Engineer: The binder covers a helical surface of ClpS, the ATP-dependent Clp protease adapter protein, where hydrophobic side chains lie among acidic ones.

The target is: MGAAGRESEGAVVSEKKKQTKRPSMYKVLLHNDDYTTMDFVVMVLETIFQKSVEEATLIMLNVHEQGRGVAGIYPRDVAETKVIMVSDLARKNEYPLRCSFEKT

The starting 77-residue minibinder is: QDSLLEKISIEFLIKFAKFVFEKARDKSDREKIERLERALAKLKAENRDKEPSASSLSRYFKNLVKFYKEIRKPENQ

Structure prediction before any mutation:
């Protein structure tokens, strides 16, 4: 009589990537330009990013000296919202200030 | 971080001070402006011989930010 049944050939070895529960974090960046005033950058950092004047001025310094600076680190949805808020406020005030986000 | 205060350049301080003093020109105690101008002049003179220390630049920056906060208050505009 034949041998016992064969193992299933359809068995899939899956390398399931665990869905992480920790949200990915994103840096929100302000970029230097020749037209946006120091005062406006500080105000954006105070109001949209909730920085103290001291922290806001330090970040503004970094943007000026390094070409860009980190305004904050947030989960993706919040980071995206911050970029939109900065863009809207800059446009309303006729500044070309650019804001972006990237995964840390 | 360690970082932003250590990266303060005399060139940045000159630019920021000029901006702050222009904003304060008609609004503030002249003695405070004169003190900050003298301190900046000292830093500029030191820079001609050797770069001022990070602590000197940081201290001036903090004093300048304090003054900037004072002139930005709504009652002062």
């Amino acid at each position: 009589m034949g041998a016992a049944g064969r193992e299933s050939e359809g068995a899939v070895v899956s390398e399931k990537k665990k869905q992480t529960k920790r949200p990915s974090m994103y840096k929100v960046l302000l970029h230097n330009d020749d037209y946006t005033t120091m005062d406006f950058v500080v105000m954006v950092l105070e109001t949209i990013f909730q920085k103290s004047v001291e922290e806001a001025t330090l970040i503004m310094l970094n943007v000026h000296e390094q070409g860009r600076g980190v305004a904050g680190i947030y989960p993706r949805d919040v980071a995206e919202t911050k970029v939109i808020m900065v863009s809207d406020l800059a446009r309303k005030n006729e500044y070309p200030l650019r804001c972006s986000f990237e995964k840390t | 971080q360690d970082s932003l205060l250590e990266k303060i350049s005399i060139e940045f301080l000159i630019k920021f001070a000029k901006f702050v003093f222009e904003k304060a020109r008609d609004k503030s105690d002249r003695e405070k402006i004169e003190r900050l101008e003298r301190a900046l002049a000292k830093l500029k003179a030191e820079n001609r011989d050797k770069e001022p220390s990070a602590s000197s630049l940081s201290r001036y920056f903090k004093n300048l930010v304090k003054f900037y906060k004072e002139i930005r208050k709504p009652e002062n505009q």

Analyst: Every structure and outcome here is computed, not measured. Each round compares a binder mutation with the parent, the best design so far.

Engineer: What is the net effect of leucine 4 to phenylalanine?

Analyst: A large predicted loss in binding. Leu4, in the binder's first helix, rests against target Leu58. The variant has no reliable pose, so crowding by the ring is only an inference.

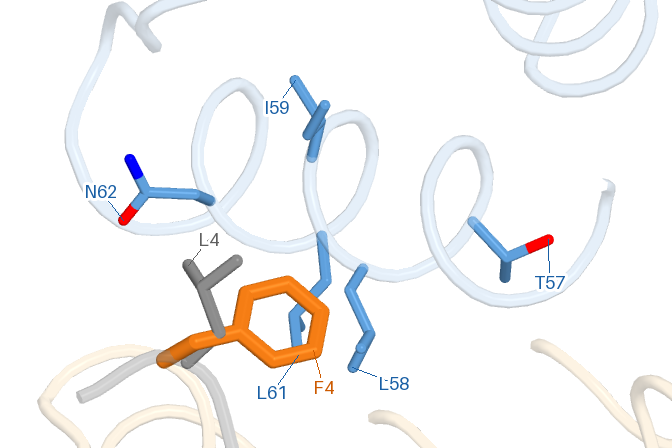
Leucine 4 to phenylalanine on the parent's pose near target Leu58, with the old side chain gray, the new orange and target residues blue. Here and below, any dashes link polar atoms that lie close in one sampled model; the text goes by what most predictions agree on, which may be fewer bonds.

Engineer: Does leucine 4 to tryptophan make the binder stickier?

Analyst: No, it is predicted to be far less sticky. Again the placement is uncertain, and both results suggest little room for aromatic bulk beside target Leu58.

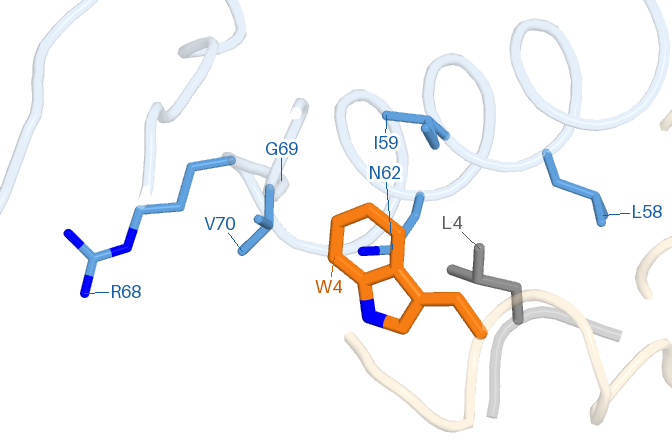
Leucine 4 to tryptophan, with target Leu58, Ile59 and Asn62.

Engineer: Would phenylalanine 16 to leucine beat the parent?

Analyst: Probably not; it is expected to fall short. Phe16, in the second helix, lies against target Thr57. The variant cannot be placed confidently, but leucine may fill that space less well.

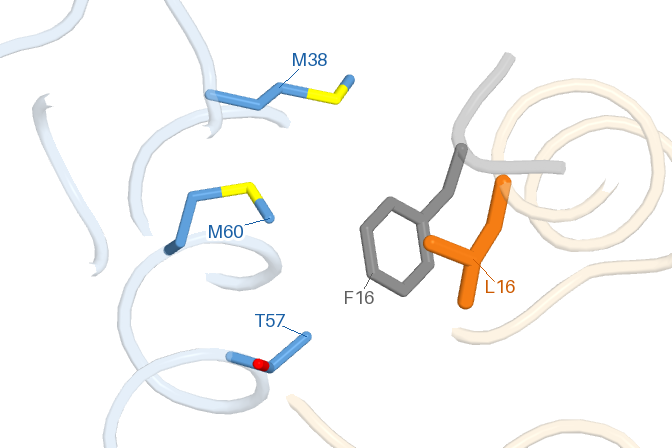
Phenylalanine 16 to leucine on the parent's pose, with target Met38, Thr57 and Met60.

Engineer: Is arginine 72 to glutamine going to bind worse?

Analyst: Yes, far worse in the prediction. Arg72, in the fourth helix, forms a salt bridge with target Glu46. Neutral glutamine cannot supply that charge pairing, and no dependable pose emerges.

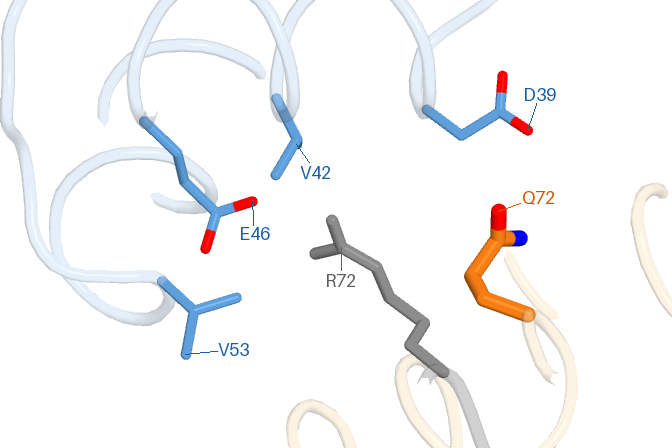
Arginine 72 to glutamine, with target Val42 and Glu46.

Engineer: Does arginine 72 to methionine make the association less stable?

Analyst: Yes, much less stable as modelled, with the pose again unresolved. Methionine is long and flexible but uncharged, so both replacements point to a need for positive charge opposite target Glu46.

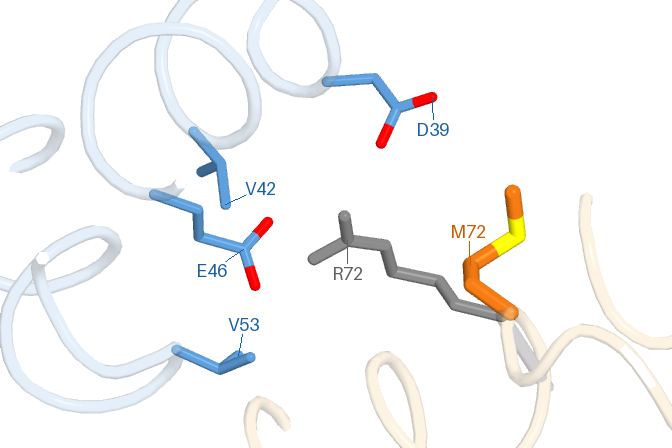
Arginine 72 to methionine on the parent's pose, with target Val42 and Glu46.

Engineer: Would ordering lysine 15 to alanine give me a better binder?

Analyst: No, a worse one is predicted. Lys15, in the second helix, only grazes target His64, and the variant has no trustworthy pose. So faint a contact doesn't explain the loss.

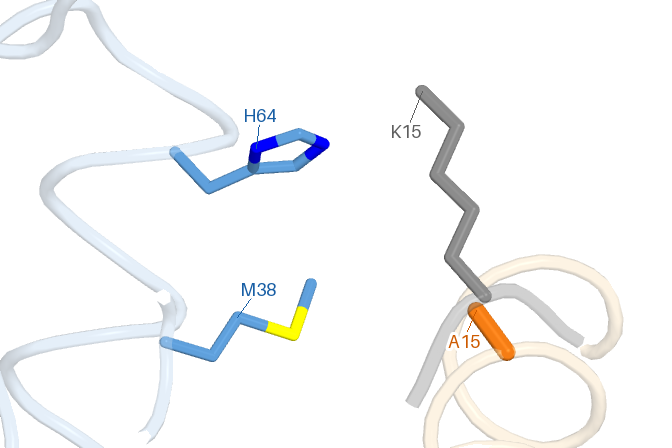
Lysine 15 to alanine on the parent's pose, with target Met38 and His64.

Engineer: What does lysine 7 to proline do overall?

Analyst: It gives a predicted loss in binding. Lys7, in the first helix, brushes target Asn62, Glu65 and Gln66; proline makes no lasting contact. Binder Leu4 trades target Leu58 for Val70, binder Leu5 picks up target Glu55, and binder Lys69 loses its salt bridge to target Glu54. Proline may distort the helix and shift the binder.

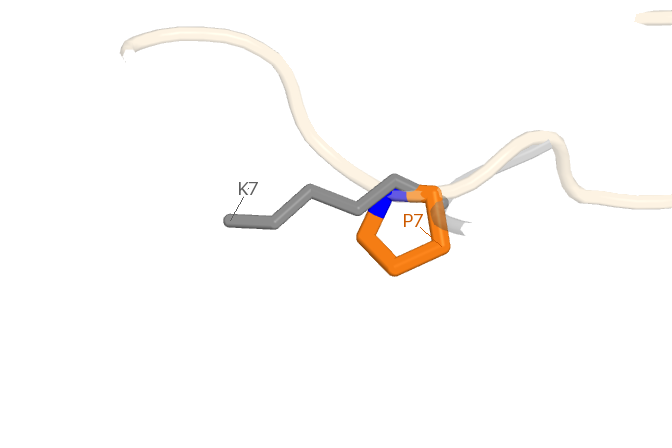
Lysine 7 to proline, with the parent laid onto the new pose and no target residue close enough to draw.

Engineer: Is the binder stickier with lysine 7 to asparagine?

Analyst: No, about equally sticky by prediction, so the parent stays. Asparagine also gives up those light contacts, and binder Glu11 comes near the like-charged target Glu65. The lysine seems dispensable, which suggests proline's trouble lies in the backbone.

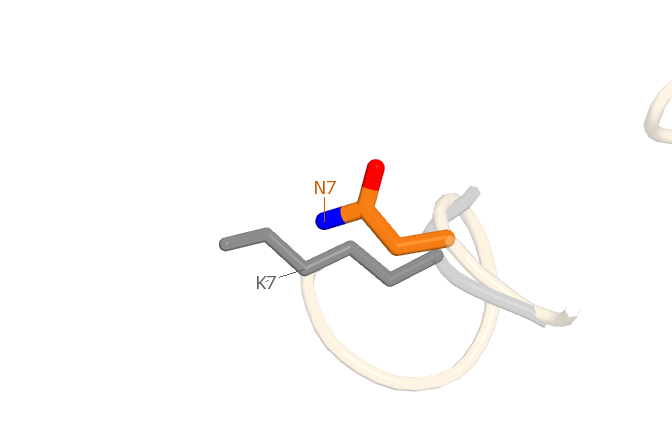
Lysine 7 to asparagine, with the parent laid onto the new pose and no target residue close enough to draw.

Engineer: If phenylalanine 61 to leucine were built, would it outdo the parent?

Analyst: Probably not; it is predicted to fall far short. Phe61, in the fourth helix, covers target Thr57 and Leu58. The variant's placement is unclear, but spanning both may take a broad ring.

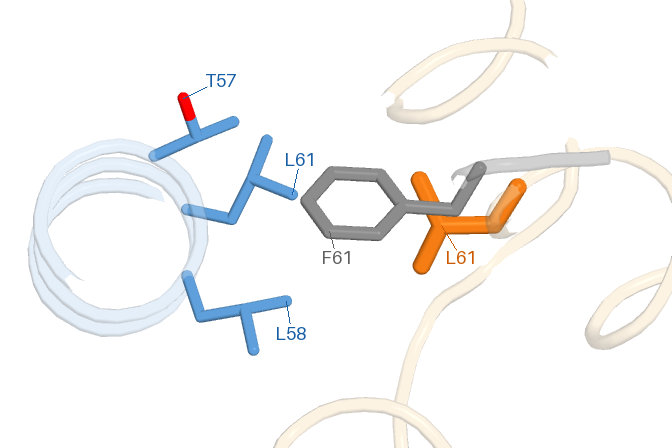
Phenylalanine 61 to leucine, with target Thr57, Leu58 and Leu61.

Engineer: Will leucine 4 to alanine bind worse?

Analyst: No, about equally in the prediction, and it isn't kept. Alanine still meets target Leu58. A small side chain apparently suffices where the large rings don't fit.

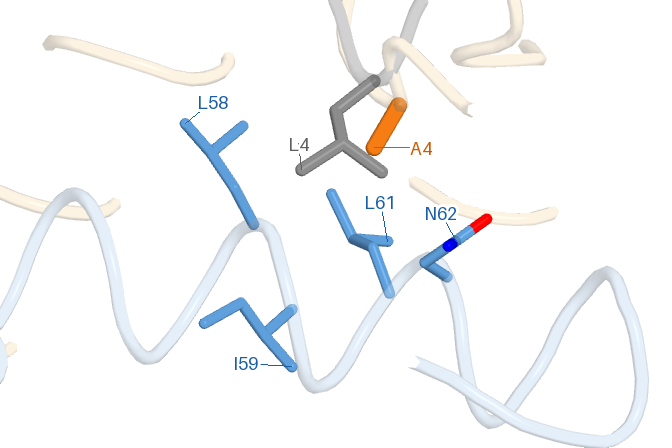
Leucine 4 to alanine, with target Leu58 and Leu61.

Engineer: Does phenylalanine 12 to tyrosine destabilize the association?

Analyst: No, the modelled association becomes much more stable, and this is the new parent. Phe12, in the second helix, sits against target Leu61 and His64; tyrosine sits against His64 and Glu65. Its hydroxyl plausibly suits these polar neighbors while the ring preserves packing, though no specific hydrogen bond is evident.

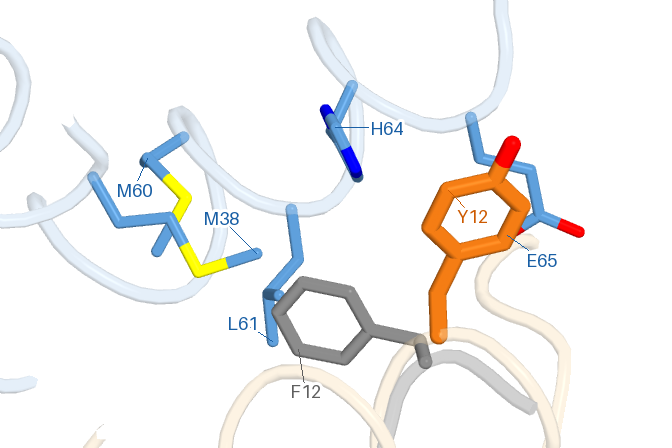
Phenylalanine 12 to tyrosine, with target Leu61, His64 and Glu65.

Engineer: Would I get a better binder by ordering phenylalanine 19 to tryptophan?

Analyst: No, a far worse one is expected. Phe19, in the second helix, contacts target Met38 and Asp39. Tryptophan keeps only Asp39, and binder Ile8 loses target Leu61. The larger ring may be unable to settle against Met38.

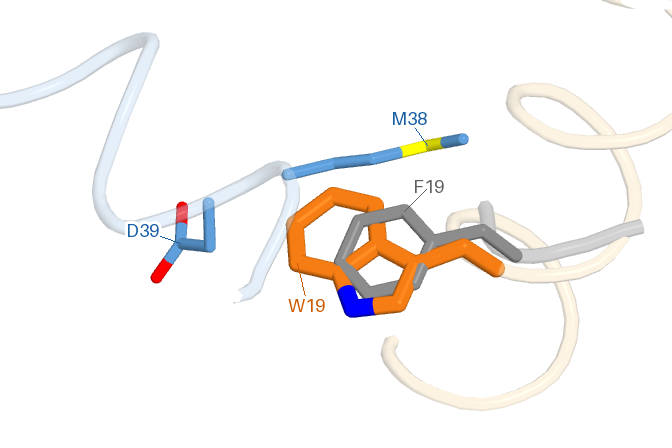
Phenylalanine 19 to tryptophan, with target Met38 and Asp39.

Engineer: What is the net effect of arginine 48 to glycine?

Analyst: A net loss in predicted binding. Neither residue keeps contact with the target from this binder loop, so the interface offers no explanation. Glycine might loosen the fold.

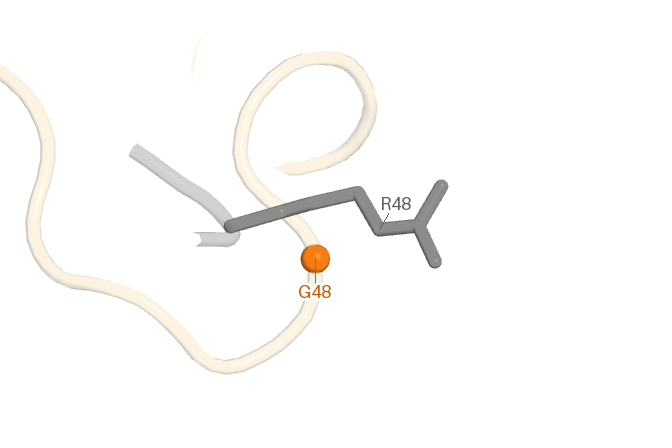
Arginine 48 to glycine, with no target residue close enough to draw.

Engineer: Does valine 65 to phenylalanine add stickiness?

Analyst: No, the computed complex is far less sticky. Val65, in the fourth helix, nestles against target Val53, Glu54 and Thr57. Phenylalanine loses Thr57, and binder Leu5 comes off target Leu58, as though the ring props the surfaces apart.

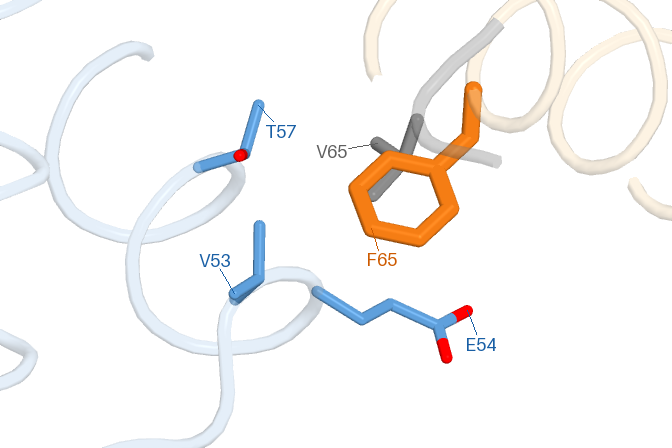
Valine 65 to phenylalanine, with target Val53, Glu54 and Thr57.

Engineer: Assuming isoleucine 8 to alanine were built, would it beat the parent?

Analyst: Probably not; its predicted binding is weaker. Ile8, in the loop after the first helix, leans on target Leu58 and Leu61. Alanine just skims Leu58, probably leaving that hydrophobic patch poorly covered.

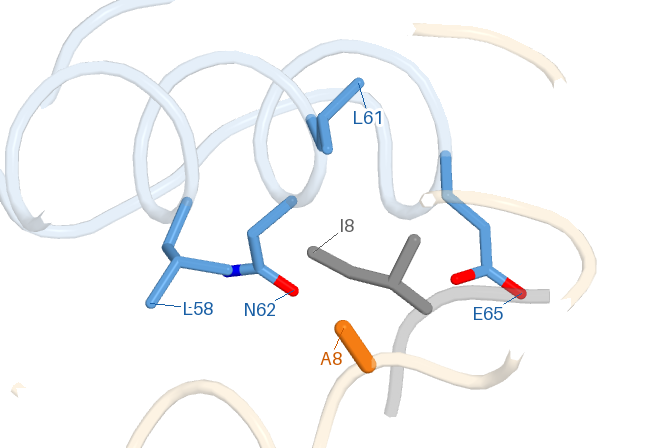
Isoleucine 8 to alanine, with target Leu58 and Leu61.

Engineer: Is phenylalanine 19 to methionine going to bind worse?

Analyst: No, it is predicted to bind better and becomes the parent. Methionine keeps target Met38 and releases Asp39, which binder Lys23 now packs against, while binder Phe16 loses target Leu61. Unlike tryptophan, a slim, flexible chain may fit Met38 and leave the acid to the lysine.

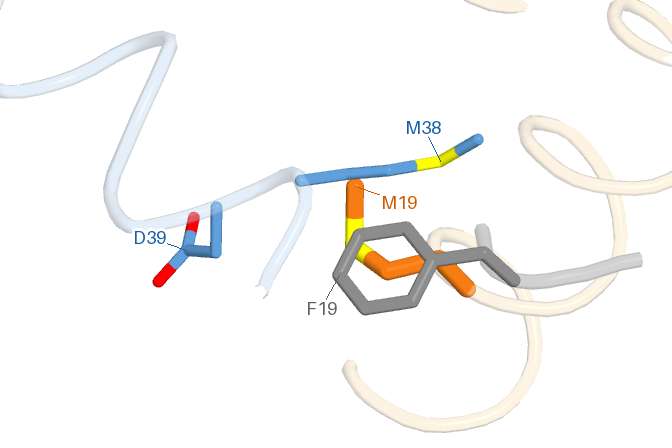
Phenylalanine 19 to methionine, with target Met38 and Asp39.

Engineer: Which design is best overall?

Analyst: The one carrying phenylalanine 12 to tyrosine and phenylalanine 19 to methionine. It has a confidently modelled interface and far better predicted binding than the start.

Its sequence is: QDSLLEKISIEYLIKFAKMVFEKARDKSDREKIERLERALAKLKAENRDKEPSASSLSRYFKNLVKFYKEIRKPENQ

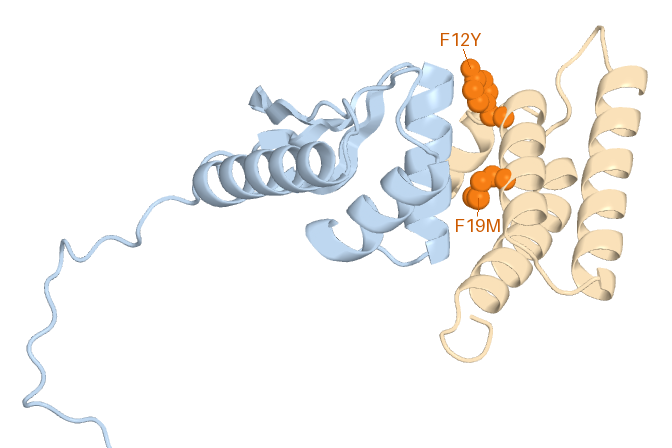
The whole final complex, with the target pale blue, the binder pale orange and the mutated side chains as orange spheres.

Engineer: What does this target want from a binder?

Analyst: The predictions favor a closely fitted hydrophobic core. That means binder Phe16 on target Met38, Thr57 and Met60, binder Phe61 on target Thr57 and Leu58, and binder Ile8 on target Leu61. They also favor compact Val65, flexible Met19 against target Met38, and Tyr12's polar-tipped ring beside target His64 and Glu65.

Around that core, they favor positive charge facing acids, most clearly binder Arg72 opposite target Glu46. Binder Lys23 and Lys69 pair with target Asp39 and Glu54, and binder Ser9 and Tyr68 hydrogen-bond to target Glu65 and Asp39, though none of those four is tested by mutation.

On the binder, they argue against aromatics at 4 or 65, tryptophan at 19, proline at 7, neutral residues at 72, and smaller side chains at 8, 16 or 61. They also favor keeping Lys15 and Arg48, for reasons the contacts don't reveal.